The target was an XRE family transcriptional regulator from Hymenobacter, possibly a single domain of it.

Target sequence: MTVSYADTLLYAQGRLKMLGNGELKPFCEAHQLTYTNVVNLKNGKLKRDEPRLVQRVLASLGIPAQLLRFPLTGKTTWFVLPDAQALASFQTQLTFLTAPKL

Starting binder, a nanobody numbered sequentially along its chain: QVQLQESGGGLVQPGGSLRLSCAASGSISSFFQLGWYRQAPGKQRELVAAIYSNGDTRYADSVKGRFTISRDNAKNTVYLQMNSLKPEDTAVYYCTALPFTSITYYWGQGTQVTVSS

Co-folded model of the target and the binder:
């Protein structure tokens, strides 16, 4: 079961936004991510699609690399989930992560 | 590794209140999300309330303004205060925890909430 690049990006952004103040830089250091690139990803400042960066961030958040697939010839990053239950869980988490703050 | 145990369920009349508690066997400060799912008879489980590691809370539209999630890290306990209960809130309520580096929840065994005259 696949998820679009757009929804994958929103999920990564949502997870990063829920980190506490001052936790993003240690997170990047622990996972060998370039801090400025991750800040730009988090804040929607990337000038182009960056599927490899999104994939690395999601892997660092504990998503197995086997679930993150790129078509060999495609321009779309795939978030491949093992079953319908995993897809439902992802969709629920995405809805909550993107909901307006009250 | 982490065990979650709910309590506080029961039978209550419409308009009433209940407070659910969830005791964790480990530190709850180590989780990205703590939450409450519910499953009504014949329906899929739904996430009704979540609290995140940064302190933010989120609610399903069907419970906004009536339910409040909170946590006490010192007691390793998560709470769900349920006010203005309706028959539609009748369900088994599950405490859940999502680790920082996972997409897979830990689940409690569930507690029954029945809202009926």
């Amino acid at each position: 079961m696949t998820v679009s690049y757009a929804d994958t990006l929103l999920y990564a952004q949502g997870r990063l936004k829920m980190l506490g103040n001052g936790e993003l830089k240690p997170f990047c250091e622990a996972h060998q991510l370039t801090y400025t690139n991750v800040v730009n990803l988090k804040n929607g400042k990337l000038k182009r699609d960056e599927p490899r960066l999104v994939q690395r961030v999601l892997a660092s958040l504990g998503i197995p690399a086997q679930l993150l697939r790129f078509p060999l010839t495609g321009k779309t990053t795939w978030f491949v989930l093992p079953d319908a239950q995993a897809l439902a869980s992802f969709q629920t988490q995405l809805t909550f992560l993107t909901a307006p703050k009250l | 590794q982490v065990q979650l145990q709910e309590s506080g369920g029961g039978l209550v009349q419409p308009g009433g209140s209940l407070r659910l508690s969830c005791a964790a066997s480990g530190s709850i400060s180590s989780f990205f999300q703590l939450g409450w799912y519910r499953q009504a008879p014949g329906k899929q489980r739904e996430l009704v309330a979540a609290i995140y590691s940064n302190g933010d809370t989120r609610y399903a539209d069907s419970v906004k303004g009536r339910f409040t999630i909170s946590r006490d890290n010192a007691k390793n306990t998560v709470y769900l205060q349920m006010n203005s209960l309706k028959p539609e809130d009748t369900a088994v309520y599950y405490c859940t925890a999502l680790p920082f580096t996972s997409i897979t929840y830990y689940w409690g065994q569930g507690t029954q909430v029945t809202v009926s005259s």

All structures and effects reported here were computed rather than measured, and each outcome reflects a prediction of the interface.

In trial 1, the binder edits F32→W + Y52→W were computed to be strongly unfavorable. In the starting design, F32 in CDR1 lay against target R15, M18 and L97, and Y52 in CDR2 shared M18 and L97. With both tryptophans present, the binder could not be placed reliably. Two larger rings may have crowded this shared patch, although neither edit was tested alone.

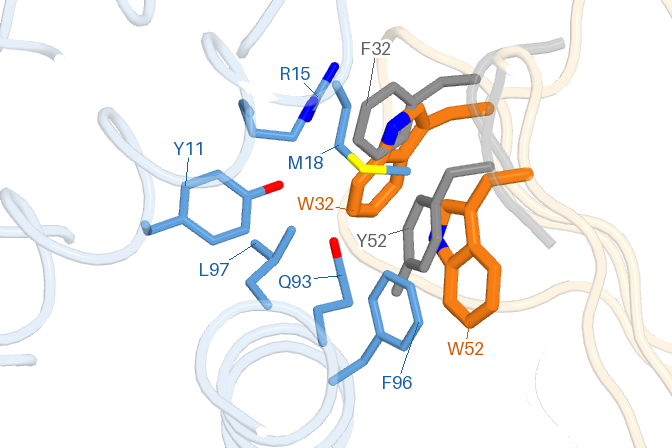
Binder edits F32→W + Y52→W near target R15, M18 and L97, with old side chains in gray, new ones in orange and target residues in blue. Here and below, any dashes link polar atoms that lie close in one sampled model; the description keeps to bonds found in a majority of the models.

Trial 2 made N54→L in CDR2 and was computed to be unfavorable relative to the starting design. N54 had rested on target M18 and formed a backbone-to-backbone hydrogen bond with it, whereas leucine touched target L19 instead. Binder S53 also lost its hydrogen bond to M18, and CDR3 exchanged several contacts. Leucine probably disturbed the loop shape that held CDR2 against the target backbone.

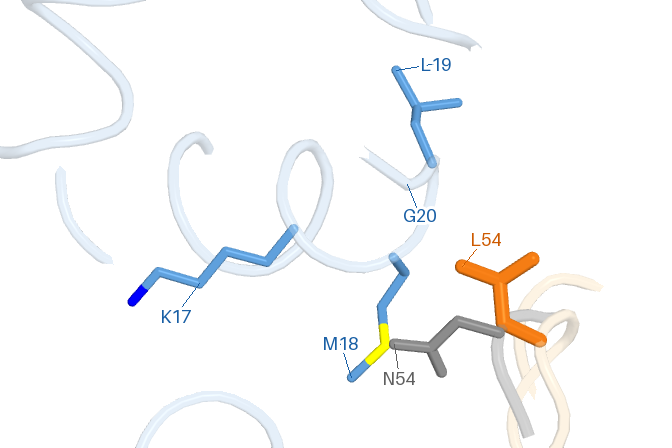
Binder edit N54→L beside target K17, M18, L19 and G20.

Y105→K, the edit in trial 3, was computed to be highly unfavorable. This CDR3 tyrosine had leaned on target Q93, and the lysine variant yielded no dependable binding geometry. A flexible side chain may have been a poor substitute for a flat ring against the glutamine.

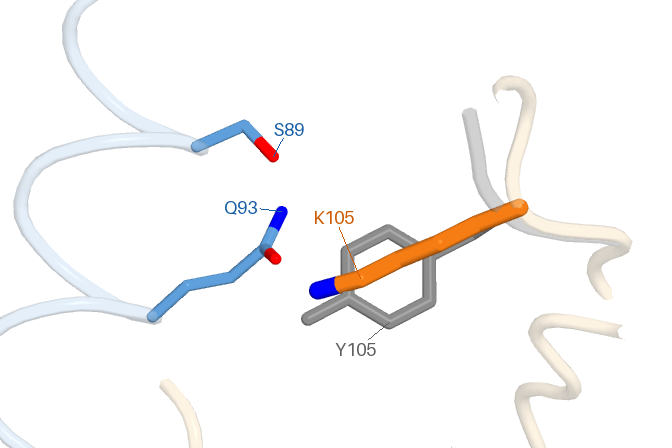
Binder edit Y105→K, overlaid on the earlier design's pose, with target S89 and Q93.

For trial 4, T101→S in CDR3 was computed to be favorable and became the running best. Threonine had only grazed target S60, L61 and G62, while serine hydrogen-bonded to target H31. Binder F100 gained contacts with target F27 and L61, and binder S53 gained a hydrogen bond to target E23. Removing the methyl group may have let the loop settle differently while keeping a hydroxyl available.

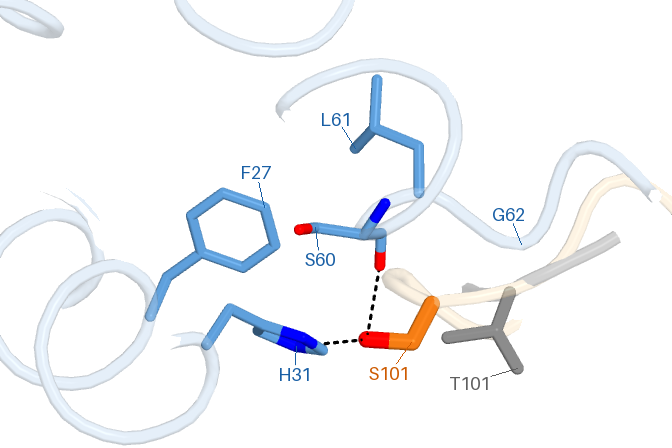
Binder edit T101→S with target F27, H31, S60, L61 and G62.

Trial 5 added S53→Y + T104→Y, a pair computed to be favorable and carried forward. In CDR2, Y53 gave up serine's hydrogen bond to the target M18 backbone, kept one to E23, and lay against L19 and E23. In CDR3, T104 had made no consistent contact, but Y104 covered target D83, Q85 and A86 and hydrogen-bonded to D83. Binder L98 and I103 also gained contacts, while Y37 and F100 lost some. Both tyrosines plausibly helped by combining a broad ring with a far-reaching hydroxyl, but their contributions were not separated.

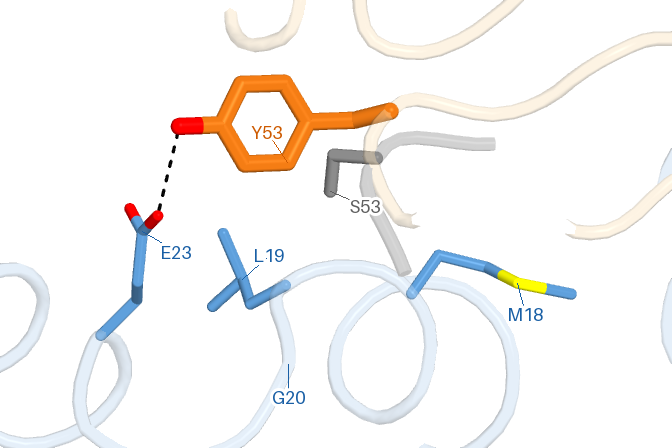
Binder edit S53→Y near target M18, L19, G20 and E23.

In trial 6, Y52→F was computed to be strongly unfavorable against the new running best. Y52 had contacted target M18 and L97 and, in this background, hydrogen-bonded to Q93. Phenylalanine kept the nonpolar contacts and added target F96 but could not form that bond, and binder framework residue L47 parted from target T92. The hydroxyl therefore appeared to matter, perhaps by orienting the ring.

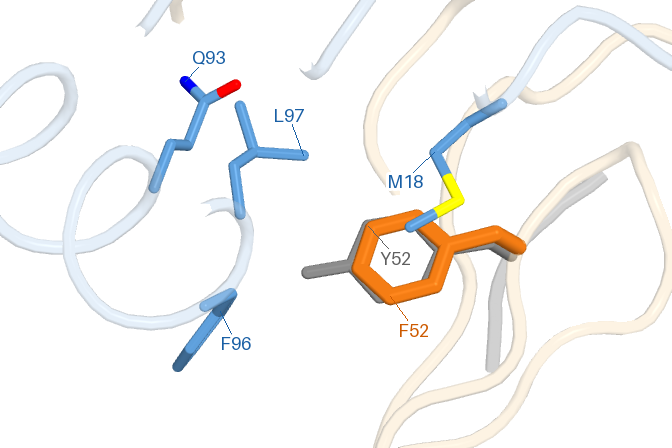
Binder edit Y52→F among target M18, Q93, F96 and L97.

The combination Y52→F + N54→S in trial 7 was computed to be very unfavorable. F52 retained only target M18, losing tyrosine's contacts with L97 and Q93. S54 touched M18 as asparagine had and added a backbone hydrogen bond to it, while binder D56 no longer lay against target K101. Serine did not rescue the phenylalanine variant, and its own effect remained unknown.

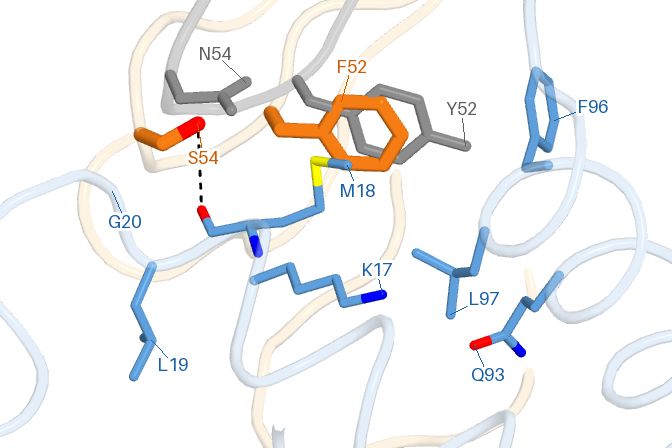
Binder edits Y52→F + N54→S with target M18, Q93, L97 and neighboring residues.

Trial 8, the reversion S101→T, was computed to be favorable and became the running best. By this stage serine only brushed target S60, L61 and G62, whereas threonine sat against G62. Binder N54 gained a hydrogen bond to the target K17 backbone, and binder R58 and I103 reached target A99 and L67, respectively, although a few other contacts disappeared. The preference at position 101 thus seemed to depend on context: with the two new tyrosines present, serine no longer made its bond to target H31.

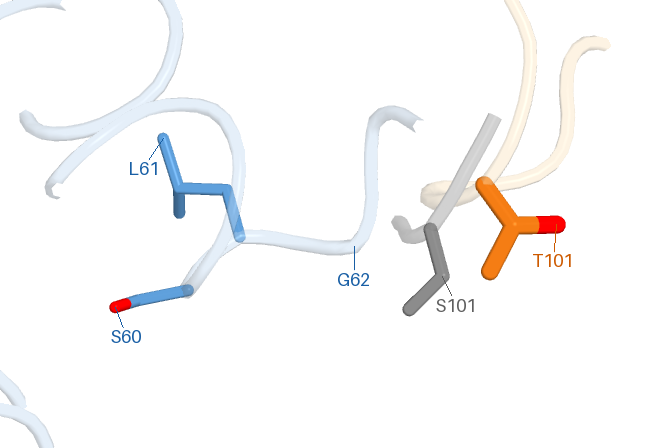
Binder edit S101→T beside target S60, L61 and G62.

In trial 9, N54→F was computed to be sharply unfavorable. Asparagine had hydrogen-bonded to the backbone of target K17 and M18. Phenylalanine made neither bond and instead met target L19, G20 and E23, while binder Y53 lost its contact with L19. As with leucine, a larger hydrophobic residue seemed to draw this position away from the backbone groups that anchored it.

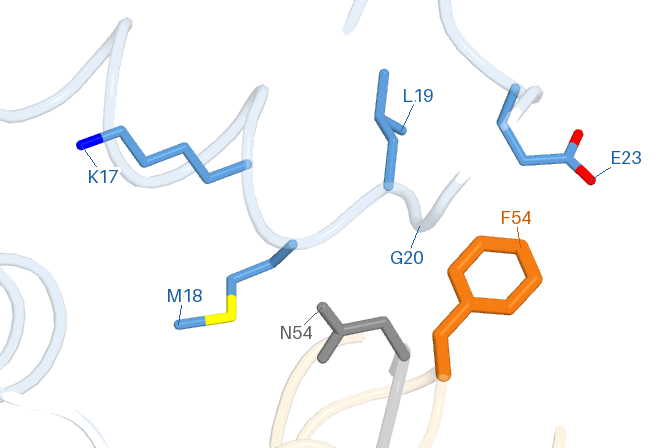
Binder edit N54→F near target K17, M18, L19, G20 and E23.

Trial 10 introduced R58→Y in CDR2, which was computed to be strongly unfavorable. Arginine had stretched along target F96, A99 and K101 and hydrogen-bonded to the A99 backbone. Tyrosine scarcely reached F96 and A99, and binder L47 and A50 lost their respective contacts with target T92 and F96. A rigid ring probably could not follow the path of arginine's long, flexible chain.

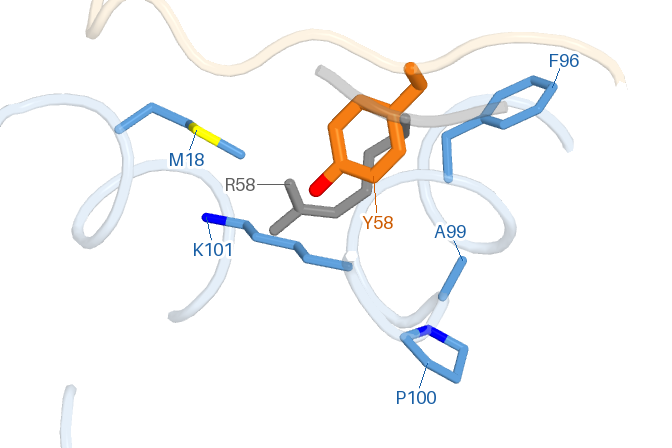
Binder edit R58→Y with target F96, A99, P100 and K101.

Y52→L + S102→I, tested in trial 11, was computed to be highly unfavorable. Y52 had rested on target M18 and L97, while S102 in CDR3 had made only glancing contact with target R15 and L67. No trustworthy complex was obtained for the variant, so the contacts could not distinguish loss of the tyrosine from added bulk in CDR3 as the cause.

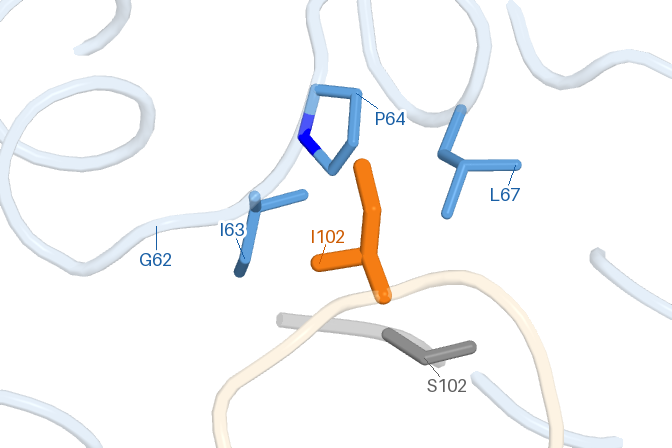
Binder edit S102→I, overlaid on the earlier design's pose, with target G62, I63, P64 and L67.

In trial 12, F32→Y + Y104→R was computed to be unfavorable by a wide margin. Y32 gained a hydrogen bond to the target R15 backbone and traded L97 for L19. R104 formed a salt bridge with target D83 and a hydrogen bond with Q85, but lacked tyrosine's close fit against L67, Q85 and A86. Contacts also shifted elsewhere in CDR2 and CDR3. The new polar interactions may not have repaid the lost packing, though the cost could not be assigned to either edit.

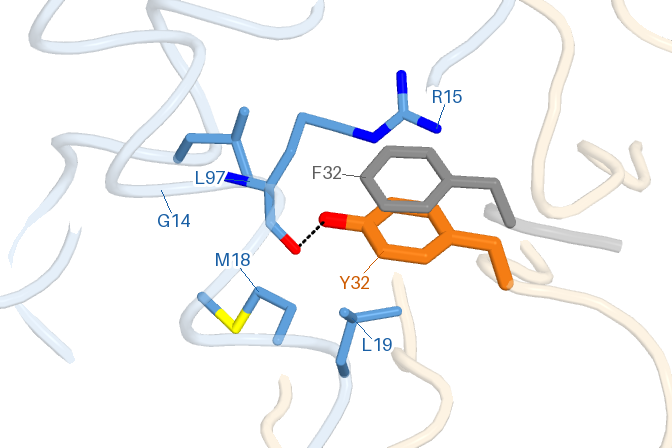
Binder edit F32→Y near target R15, M18, L19 and L97.

Trial 13 made Y105→R and was computed to be very unfavorable. Where tyrosine had lain against target Q93, arginine left the binder without a well-defined placement. The result echoed lysine, suggesting that length and hydrogen-bond donors could not stand in for the ring.

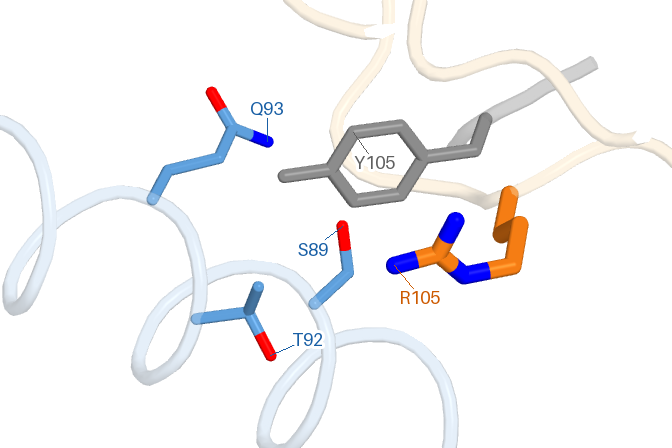
Binder edit Y105→R beside target S89, T92 and Q93.

The edit in trial 14, Y104→P, was computed to be strongly unfavorable. Tyrosine had spanned target L67, Q85 and A86 and hydrogen-bonded to D83, while proline only skimmed Q85 and S89. Binder I103 picked up target I63 and F90, but binder A50 and R58 each lost a contact. This single edit supported a role for the tyrosine side chain, although proline may also have distorted the CDR3 backbone.

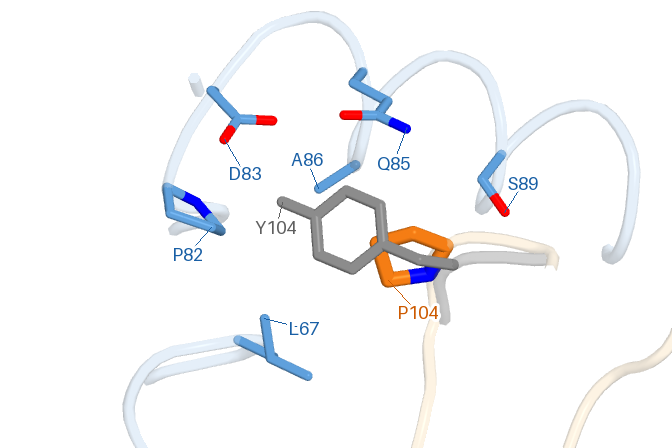
Binder edit Y104→P with target L67, D83, Q85, A86 and S89.

In trial 15, Y105→L was computed to be highly unfavorable. Leucine lost the contact with target Q93 and made only a faint one with S89. Elsewhere, binder Y37 met target T92, and binder R58 no longer lay against target A99. Because an uncharged replacement also fared poorly, loss of tyrosine explained the three results at position 105 better than positive charge did.

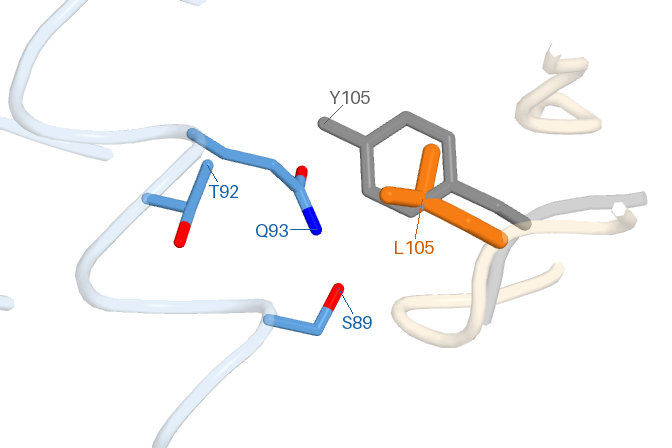
Binder edit Y105→L near target S89, T92 and Q93.

Trial 16 combined T101→V + I103→T in CDR3, and the pair was computed to be sharply unfavorable. T101 had touched target G62, while I103 had nestled against target L67 and A86 and hydrogen-bonded through its backbone to S89 and Q93. The variant's position on the target was too uncertain to interpret. Removing a hydroxyl at 101, shrinking the hydrophobic side chain at 103, or both could have been responsible.

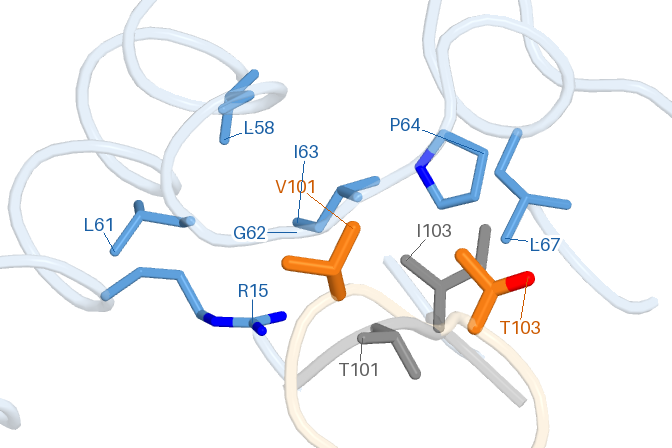
Binder edits T101→V + I103→T, overlaid on the earlier design's pose, with target L61, G62, I63 and L67.

For trial 17, Y52→S was computed to be strongly unfavorable. Serine touched target F96 in place of M18 and L97. Binder N54 lost its hydrogen bonds to target K17 and M18, and binder L47 left target T92, although CDR3 gained some contacts. The tyrosine probably both covered the hydrophobic patch and braced the neighboring part of CDR2.

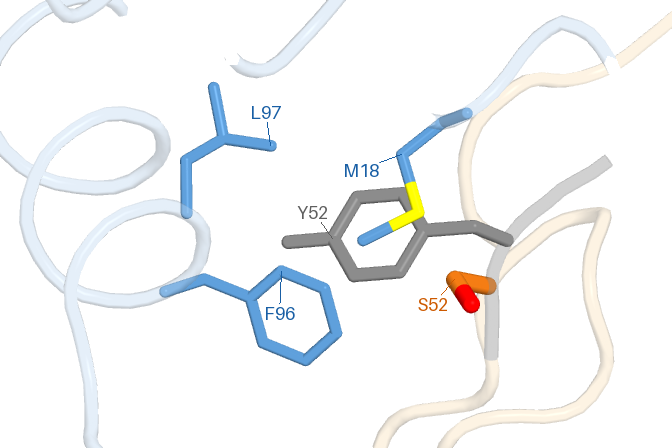
Binder edit Y52→S among target M18, F96 and L97.

The best design overall was that of trial 8. Its interface was predicted with confidence and was computed to be far more favorable than the starting one. Because position 101 had returned to threonine, it differed from the start only by S53→Y + T104→Y.

Final sequence: QVQLQESGGGLVQPGGSLRLSCAASGSISSFFQLGWYRQAPGKQRELVAAIYYNGDTRYADSVKGRFTISRDNAKNTVYLQMNSLKPEDTAVYYCTALPFTSIYYYWGQGTQVTVSS

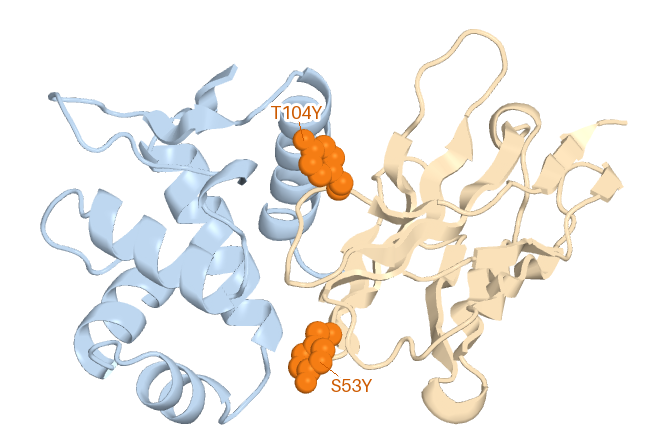
The whole final complex, with the target in pale blue, the binder in pale orange and side chains that differ from the start as orange spheres.

Taken together, the predictions favored a binder that covered the target's hydrophobic M18, L19, F96 and L97 and placed hydrogen bonds around them. Binder F32, Y52, Y53 and F100 supplied aromatic rings there, supported by L47 and A50. Position 52 called for tyrosine in particular, since both phenylalanine and serine were costly; its hydrogen bond to target Q93 was absent from the final model, however, and so was at most a partial explanation. Compact, polar asparagine at binder position 54 suited the backbone of target K17 and M18, while the long R58 and acidic D56 engaged the target stretch from F96 to K101.

In CDR3, the predictions favored tyrosine at 104 against target L67, D83, Q85 and A86, and tyrosine at 105 against target Q93, alongside the binder's hydrophobic I103. Position 101 suited a small hydroxyl-bearing residue, with threonine preferred in the final background. The predictions argued against bulky hydrophobic residues at binder position 54, tyrosine at 58, proline at 104, and lysine, arginine or leucine at 105. Larger rings at 32, arginine at 104 and the edits at 102 and 103 were disfavored only as parts of pairs, so their individual effects remained unresolved.